The target was a YCII-related domain-containing protein from Alphaproteobacteria.

Target sequence: MGVIPEGHTLFVVDIEYVVPFEQIEPVLEPHMAFVKQGYADGHFLCSGPKNPRTGGIVIAIGETLAAIEALMAEDPFVSAGVVKVQITEFAASNRHPVLV

Starting nanobody, numbered sequentially along its chain: QVQLVESGGALVQPGGSLRLSCAASGFEEGISGQRWYRQAPGKEREWVAAIYFKYGTKTYEDSVKGRFTISRDDARNTVYLQMNSLKPEDTAVYYCAAITRPSDRPKGVVSFETHWGQGTQVTVSS

Here is the predicted structure of the unmutated complex.
Amino acid sequence: MGVIPEGHTLFVVDIEYVVPFEQIEPVLEPHMAFVKQGYADGHFLCSGPKNPRTGGIVIAIGETLAAIEALMAEDPFVSAGVVKVQITEFAASNRHPVLV
Amino acid sequence: QVQLVESGGALVQPGGSLRLSCAASGFEEGISGQRWYRQAPGKEREWVAAIYFKYGTKTYEDSVKGRFTISRDDARNTVYLQMNSLKPEDTAVYYCAAITRPSDRPKGVVSFETHWGQGTQVTVSS
């Protein structure tokens, strides 16, 4: 019944822009479609831009690091080579009561 | 083992046309897209055009929109840059860059890497 299914953990998906905005802008629309589908499929818990805005963070839900790596490789930002992504798995051992 | 070979650079007069080619070989994981860059004397290398194969998306730097067209010939594993209405300011060495998955991928890191060609000279002069 919880937000995090049995056998699933959480992943910090750290996205860093590696090109100027002019090269990001044309890929923005397909990227946003990927993000929308990720929420619809239950892969993403929350996400947003970093402060300062050097990229973004996605909190992902999954069973294995390899699964999240494969998912993020489909992000148009990644396949277009305009970002670098680093993924860290962590256990939600301590969490706010609303995430139970 | 991986190679990108640019060709087609030449001397042309203003208003002329030129077609650059970028032939790729040795990319076992495939190529997800290709970009064209250029570097004029005394300037930094700048992006010109890109094609992203999965989505068919083609993008162009503002100064070349409407004049340059990027395209792909799947049968020859070659990407082209058709350059029309050439101007003296288009004079540069043009570089092909391929976007591919690295074969050596550290755990938790998802990135594509860029492989560069050696460049081809385009000179627009009367």
């Amino acid at each position: 019944m919880g937000v995090i299914p049995e056998g699933h953990t959480l992943f910090v998906v750290d996205i860093e822009y590696v090109v100027p905005f002019e090269q990001i802008e044309p890929v923005l629309e397909p990227h946003m479609a990927f993000v929308k589908q990720g929420y619809a499929d239950g892969h993403f818990l929350c996400s947003g831009p970093k402060n300062p805005r050097t990229g973004g963070i996605v909190i992902a839900i999954g069973e294995t690091l390899a699964a999240i790596e494969a998912l993020m490789a489909e992000d148009p930002f990644v396949s277009a080579g305009v970002v670098k992504v680093q993924i860290t798995e962590f256990a939600a051992s301590n969490r706010h009561p609303v995430l139970v | 083992q991986v190679q990108l070979v640019e060709s087609g650079g030449a001397l042309v007069q203003p208003g002329g046309s030129l077609r650059l080619s970028c032939a790729a070989s040795g990319f076992e994981e495939g190529i997800s897209g290709q970009r064209w860059y250029r570097q004029a004397p005394g300037k930094e290398r700048e992006w010109v055009a890109a094609i992203y194969f999965k989505y068919g998306t083609k993008t162009y730097e503002d100064s070349v929109k409407g004049r340059f067209t990027i395209s792909r010939d799947d049968a020859r594993n070659t990407v082209y840059l058709q350059m029309n209405s050439l101007k003296p300011e288009d004079t540069a060495v043009y570089y092909c860059a391929a976007i591919t998955r690295p074969s050596d991928r550290p755990k938790g890191v998802v990135s594509f890497e860029t492989h560069w060609g050696q460049g081809t000279q385009v000179t627009v002069s009367s």

Every structure and binding outcome below came from computation rather than experiment.

## Mutant 1: Y52V

In the starting binder, the first parent, CDR2 residue Y52 lay against target V27 and A80. The bottom line on Y52V was much improved predicted binding, and it became the parent. Valine settled against target S79 and A80, binder R35 gained a hydrogen bond to target Q23, and binder F112 moved from target V78 and S79 to V18. The smaller side chain may have allowed a closer fit.

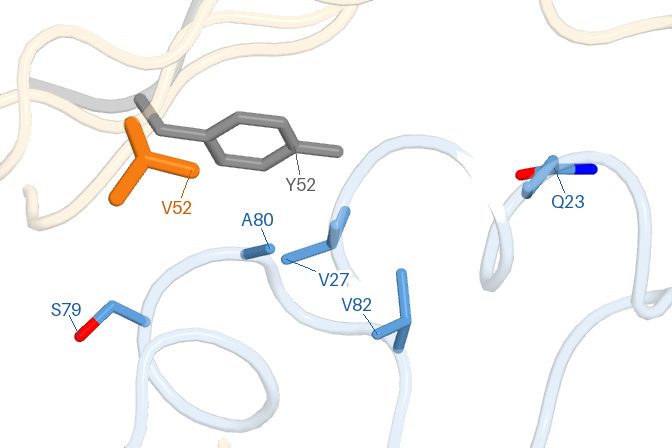
Y52V beside target V27, S79 and A80, with the old side chain gray, the new one orange and target residues blue. Here and below, any dashes link polar atoms that lie close in one sampled model; the discussion ignores those that don't recur across predictions.

## Mutant 2: S32R/R35E/G108D

In CDR1, S32 hydrogen-bonded to the target's S79 backbone, and R35 to target Q23 and the A80 backbone. In CDR3, the G108 backbone bonded to target E69 and I87. Relative to the parent, S32R/R35E/G108D was predicted to bind far worse. No reliable complex emerged, leaving the three charge changes inseparable.

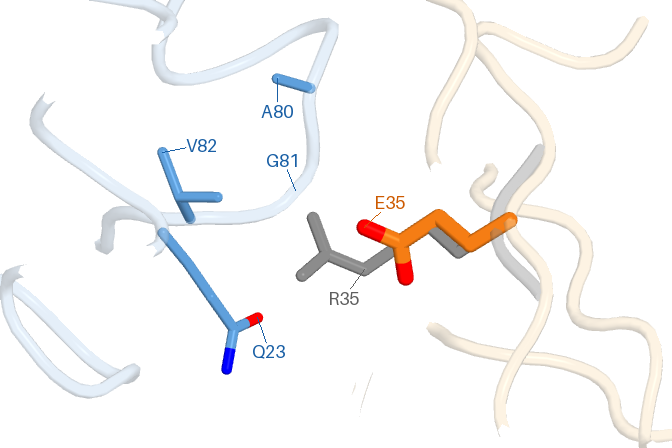
R35E laid onto the parent's pose, near target Q23, A80 and G81.

## Mutant 3: F112W

CDR3 residue F112 rested on target V18, G81 and V83. F112W was flagged for a large predicted affinity loss. The mutant could not be placed with confidence, so crowding by the larger ring was only a possible explanation.

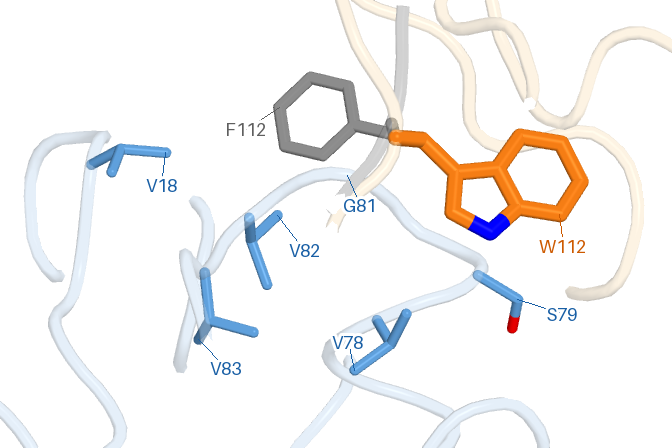
F112W with target V18, G81 and V83.

## Mutant 4: Y55M/P106A/S111E

CDR2 residue Y55 touched target P76 and hydrogen-bonded to the E74 backbone. In CDR3, P106 grazed target E69, and S111 grazed target V78 and K84. The bottom line on Y55M/P106A/S111E was much poorer predicted binding. No dependable structure was available to show which mutation mattered.

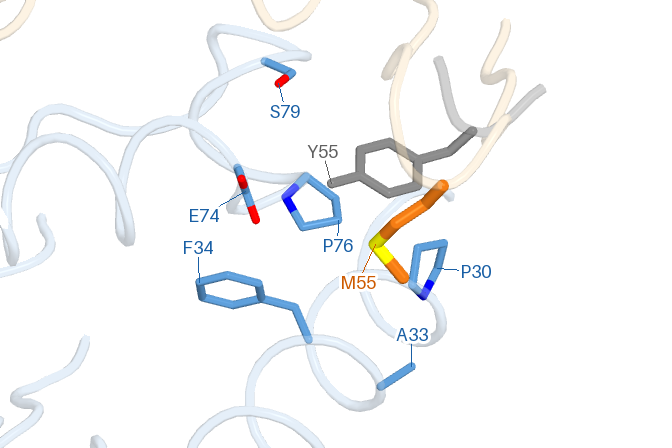
Y55M with target E74, P76 and S79.

## Mutant 5: F112Y

F112Y added a hydroxyl to the binder ring that met target V18, G81 and V83. Compared with the parent, it was expected to bind far worse. Tyrosine lay on target V78 and S79 instead, and binder R35 lost its bond to target Q23. The original, largely nonpolar site may have had no place for a hydroxyl.

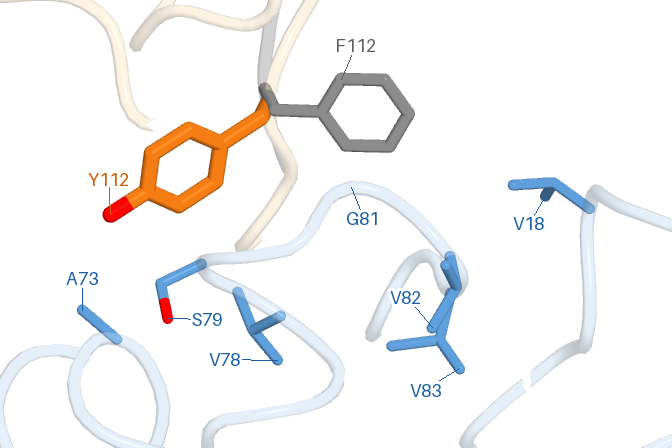
F112Y among target V18, V78, S79, G81 and V83.

## Mutant 6: R35L/K54R/G108R

Binder R35 hydrogen-bonded to target Q23 and A80, CDR2 residue K54 formed a salt bridge with target E74, and binder G108 bonded to target E69 and I87. R35L/K54R/G108R drew a flag for a steep fall in predicted affinity. Its placement was uncertain. Leucine lacks arginine's hydrogen-bonding side chain, but the loss could not be assigned to that mutation alone.

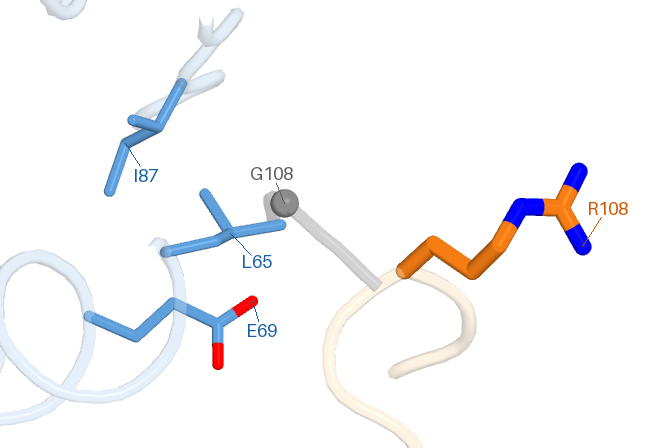
G108R laid onto the parent's pose, near target L65, E69 and I87.

## Mutant 7: G108D

G108D alone replaced the binder glycine whose backbone bonded to target E69 and I87. The net result was much poorer predicted binding. No credible binding mode remained. A side chain may have been hard to fit there, and an acidic one could also have repelled target E69.

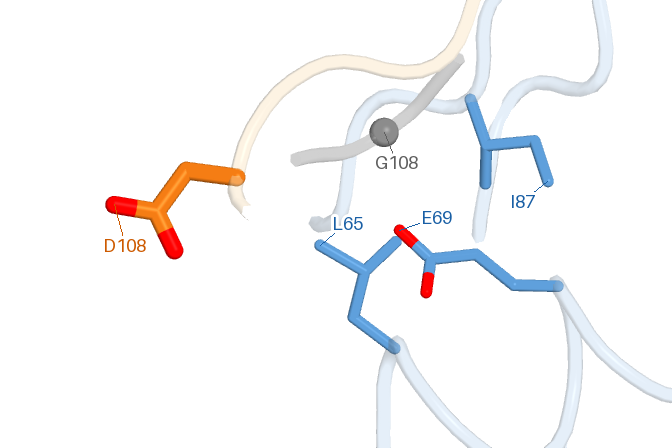
G108D laid onto the parent's pose, beside target L65, E69 and I87.

## Mutant 8: I99Q

CDR3 residue I99 contacted target A80 and G81. Against the parent, I99Q was predicted to bind far worse. The complex was too uncertain to interpret, though a polar amide plausibly suited this small nonpolar patch less well than isoleucine.

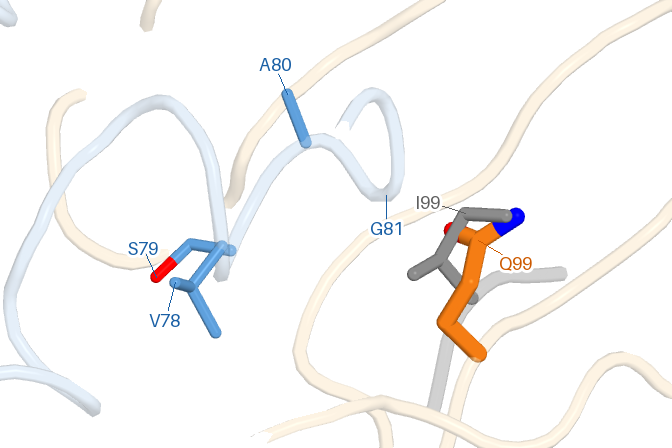
I99Q with target S79, A80 and G81.

## Mutant 9: K54R/T59M/F112Q

Binder K54 paired with target E74, CDR2 residue T59 touched target P26, and binder F112 met target V18, G81 and V83. The flag on K54R/T59M/F112Q was a large computed affinity loss. Arginine kept the salt bridge, methionine reached target P26 and V27, and glutamine touched target G81 and hydrogen-bonded to the V83 backbone. Losing the ring's contact with target V18 was a plausible cause, although F112Q was not tested alone.

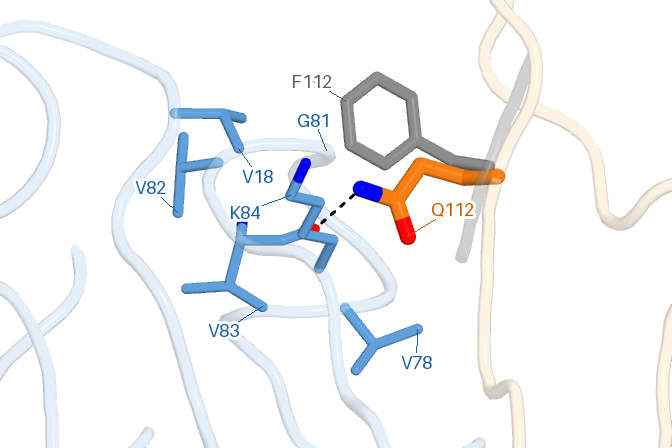
F112Q with target V18, G81 and V83.

## Mutant 10: F112L

F112L put a smaller aliphatic side chain where the binder's ring met target V18, G81 and V83. The bottom line was much weaker predicted binding. The mutant had no trustworthy placement. Together with the tryptophan and tyrosine results, this suggested that the site favored phenylalanine's particular size and shape.

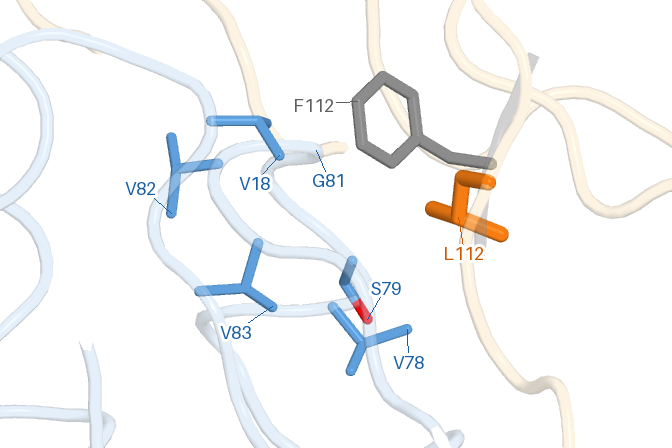
F112L beside target V18, G81 and V83.

## Mutant 11: F53A/Y55G/V110G

CDR2 residue F53 had no consistent target contact, while its neighbor Y55 engaged target E74 and P76. CDR3 residue V110 nestled among target E69, M72, A73 and V78 and paired backbones with target V85. Relative to the parent, F53A/Y55G/V110G was expected to bind far worse. No reliable structure showed how the three truncations shared the cost.

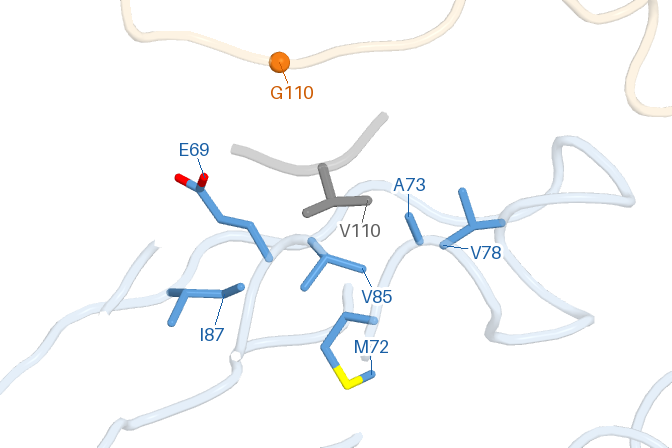
V110G laid onto the parent's pose, among target M72, A73, V78 and V85.

## Mutant 12: V110G

V110G alone removed the binder side chain seated among target E69, M72, A73 and V78. It was flagged for a predicted affinity loss. The binder shifted, and the glycine paired backbones with target I87 instead of V85. Valine had probably helped hold CDR3 in register along the target strand.

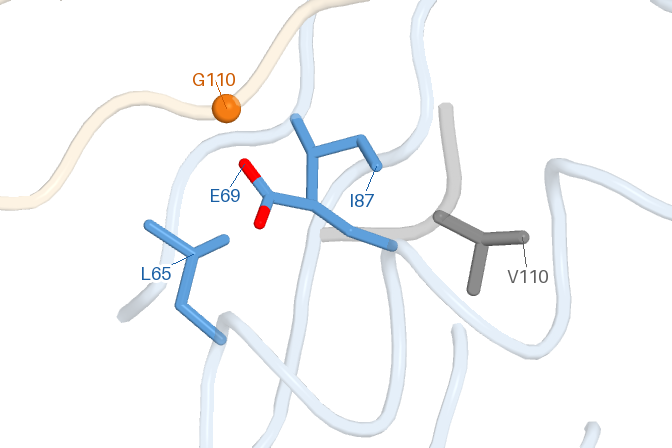
V110G with the parent laid onto the new pose, near target L65, E69 and I87.

## Mutant 13: T57K

CDR2 residue T57 only brushed target P26 and P30. The upshot of T57K was much poorer predicted binding. No convincing complex formed in the prediction. A long, charged side chain may have been a poor match for the nonpolar proline rings.

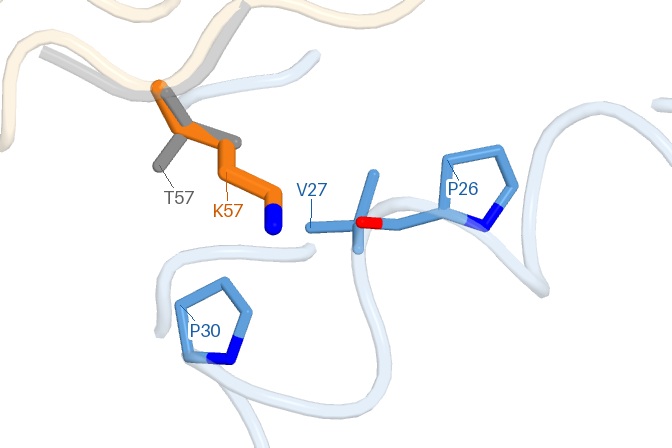
T57K laid onto the parent's pose, near target P26, V27 and P30.

## Mutant 14: T57I/K107R/V110I

Binder T57 skimmed target P26 and P30, CDR3 residue K107 touched target L65, and binder V110 sat among target E69, M72, A73 and V78. Relative to the parent, T57I/K107R/V110I was predicted to bind better, and all three mutations were carried forward with Y52V.

Binder I57 rested on target P30, R107 kept the contact with target L65, and I110 leaned on target V85 while preserving their backbone bond. Binder Y55 gained a hydrogen bond to target E74, while binder S32 lost target S79 and binder R35 traded its bond to target Q23 for one to the G81 backbone. Either isoleucine could have improved the nonpolar fit, but neither mutation was isolated.

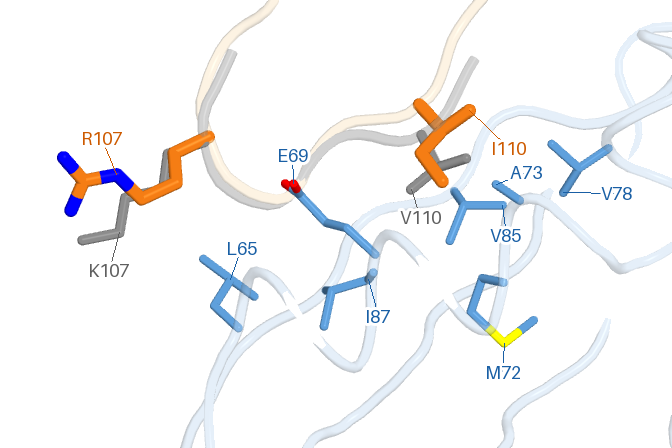
V110I and K107R with target L65, E69, M72 and V85.

## Mutant 15: I110G

In the new parent, I110 met target V85 through both packing and a backbone hydrogen bond. I110G raised a flag for a large predicted affinity loss. The binder shifted, glycine again paired with target I87, and binder Y55 lost its bonds to target E74. The repeated slip supported the idea that a side chain at binder position 110 set the loop's register.

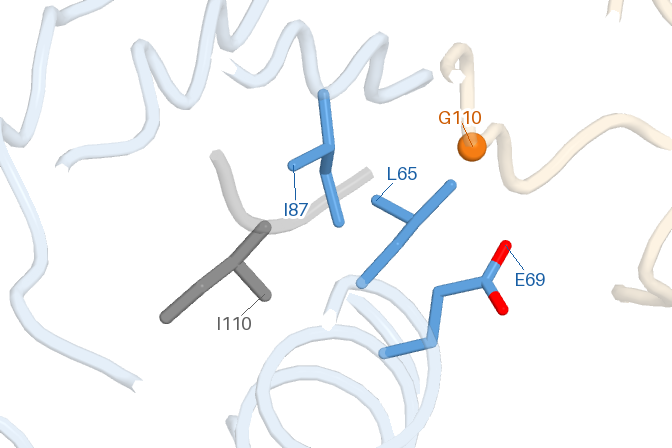
I110G with the parent laid onto the new pose, near target L65, E69 and I87.

## Mutant 16: G108R

The binder's G108 backbone still hydrogen-bonded to target E69 and I87. The bottom line on G108R was much poorer computed binding. Arginine kept the bond to target I87 and touched target L65, but the E69 bond disappeared and binder R107 lost its own contact with L65. Since aspartate had also fared badly, bulk or backbone geometry seemed a likelier problem than charge.

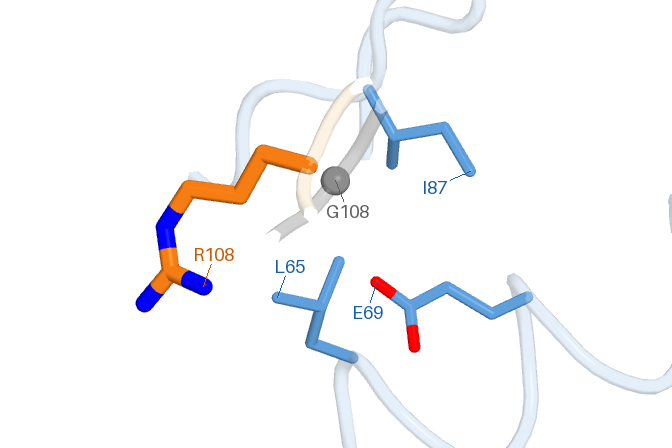
G108R with target L65, E69 and I87.

## Mutant 17: G108L

G108L placed a nonpolar side chain at the same binder position, bonded to target E69 and I87. Compared with the parent, it was predicted to bind far worse. Leucine likewise touched target L65 and kept only the I87 bond, and a new salt bridge from binder R101 to target E69 did not compensate. Glycine probably allowed a backbone approach to E69 that larger residues hindered.

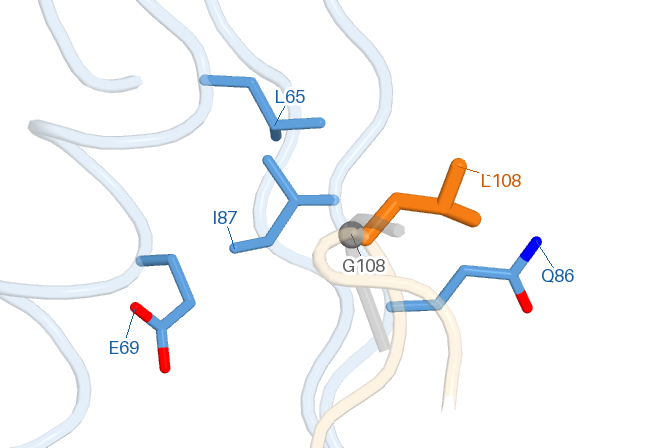
G108L with target L65, E69, Q86 and I87.

## Mutant 18: G33A

CDR1 residue G33 made no lasting contact with the target. G33A was flagged for a predicted affinity gain and was kept. The new methyl group met target A80, probably filling a small gap. In the binder framework, W47 gained contact with target E22, though E61 also came near that like charge. Binder Y55 lost its bond to the target's E74 side chain.

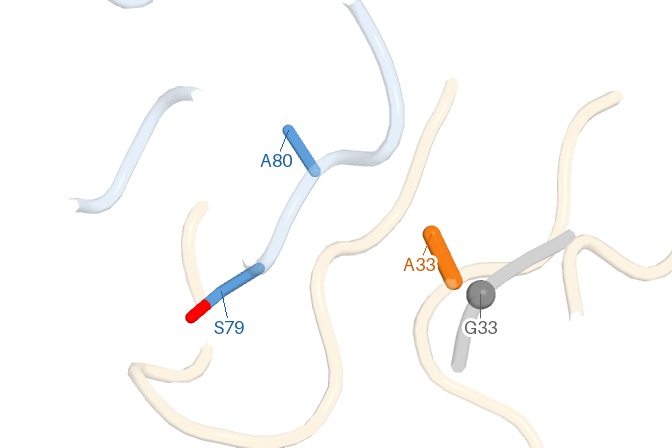
G33A beside target S79 and A80.

## The resulting design and the target's preferences

The best design overall was G33A/Y52V/T57I/K107R/V110I, predicted to bind far better than the start through a confidently modelled interface.

Final sequence: QVQLVESGGALVQPGGSLRLSCAASGFEEGISAQRWYRQAPGKEREWVAAIVFKYGIKTYEDSVKGRFTISRDDARNTVYLQMNSLKPEDTAVYYCAAITRPSDRPRGVISFETHWGQGTQVTVSS

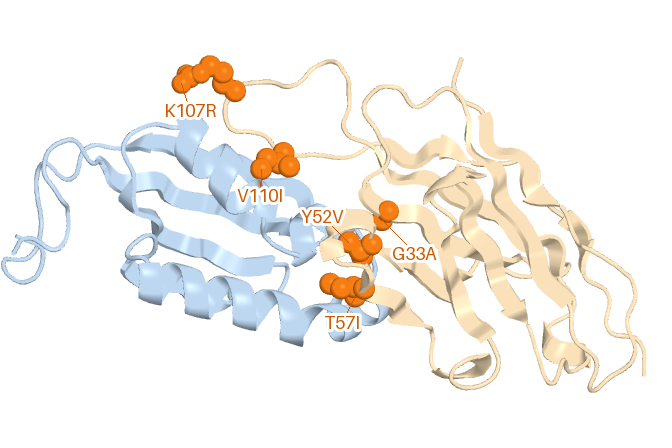
The final complex, with the target pale blue, the binder pale orange and side chains differing from the start as orange spheres.

The predictions favored a CDR3 paired backbone to backbone with target V85 and I87. This worked best with glycine at binder position 108, a branched nonpolar isoleucine or valine at 110, and phenylalanine at 112, which finally lay on target V78 and G81.

Around target S79 and A80, they favored the compact nonpolar binder residues A33 and V52. The best design also kept binder R35 bonded to the target's A80 and G81 backbone, binder K54 paired with target E74, and binder Y55 against target P76. Binder I57 and T59 covered target P30 and P26, though the individual benefit of these residues, like that of R35, K54 and Y55, was not isolated.

On the binder, the predictions argued against adding a side chain at 108, removing the one at 110, replacing F112 even conservatively, or placing lysine at 57 or glutamine at 99.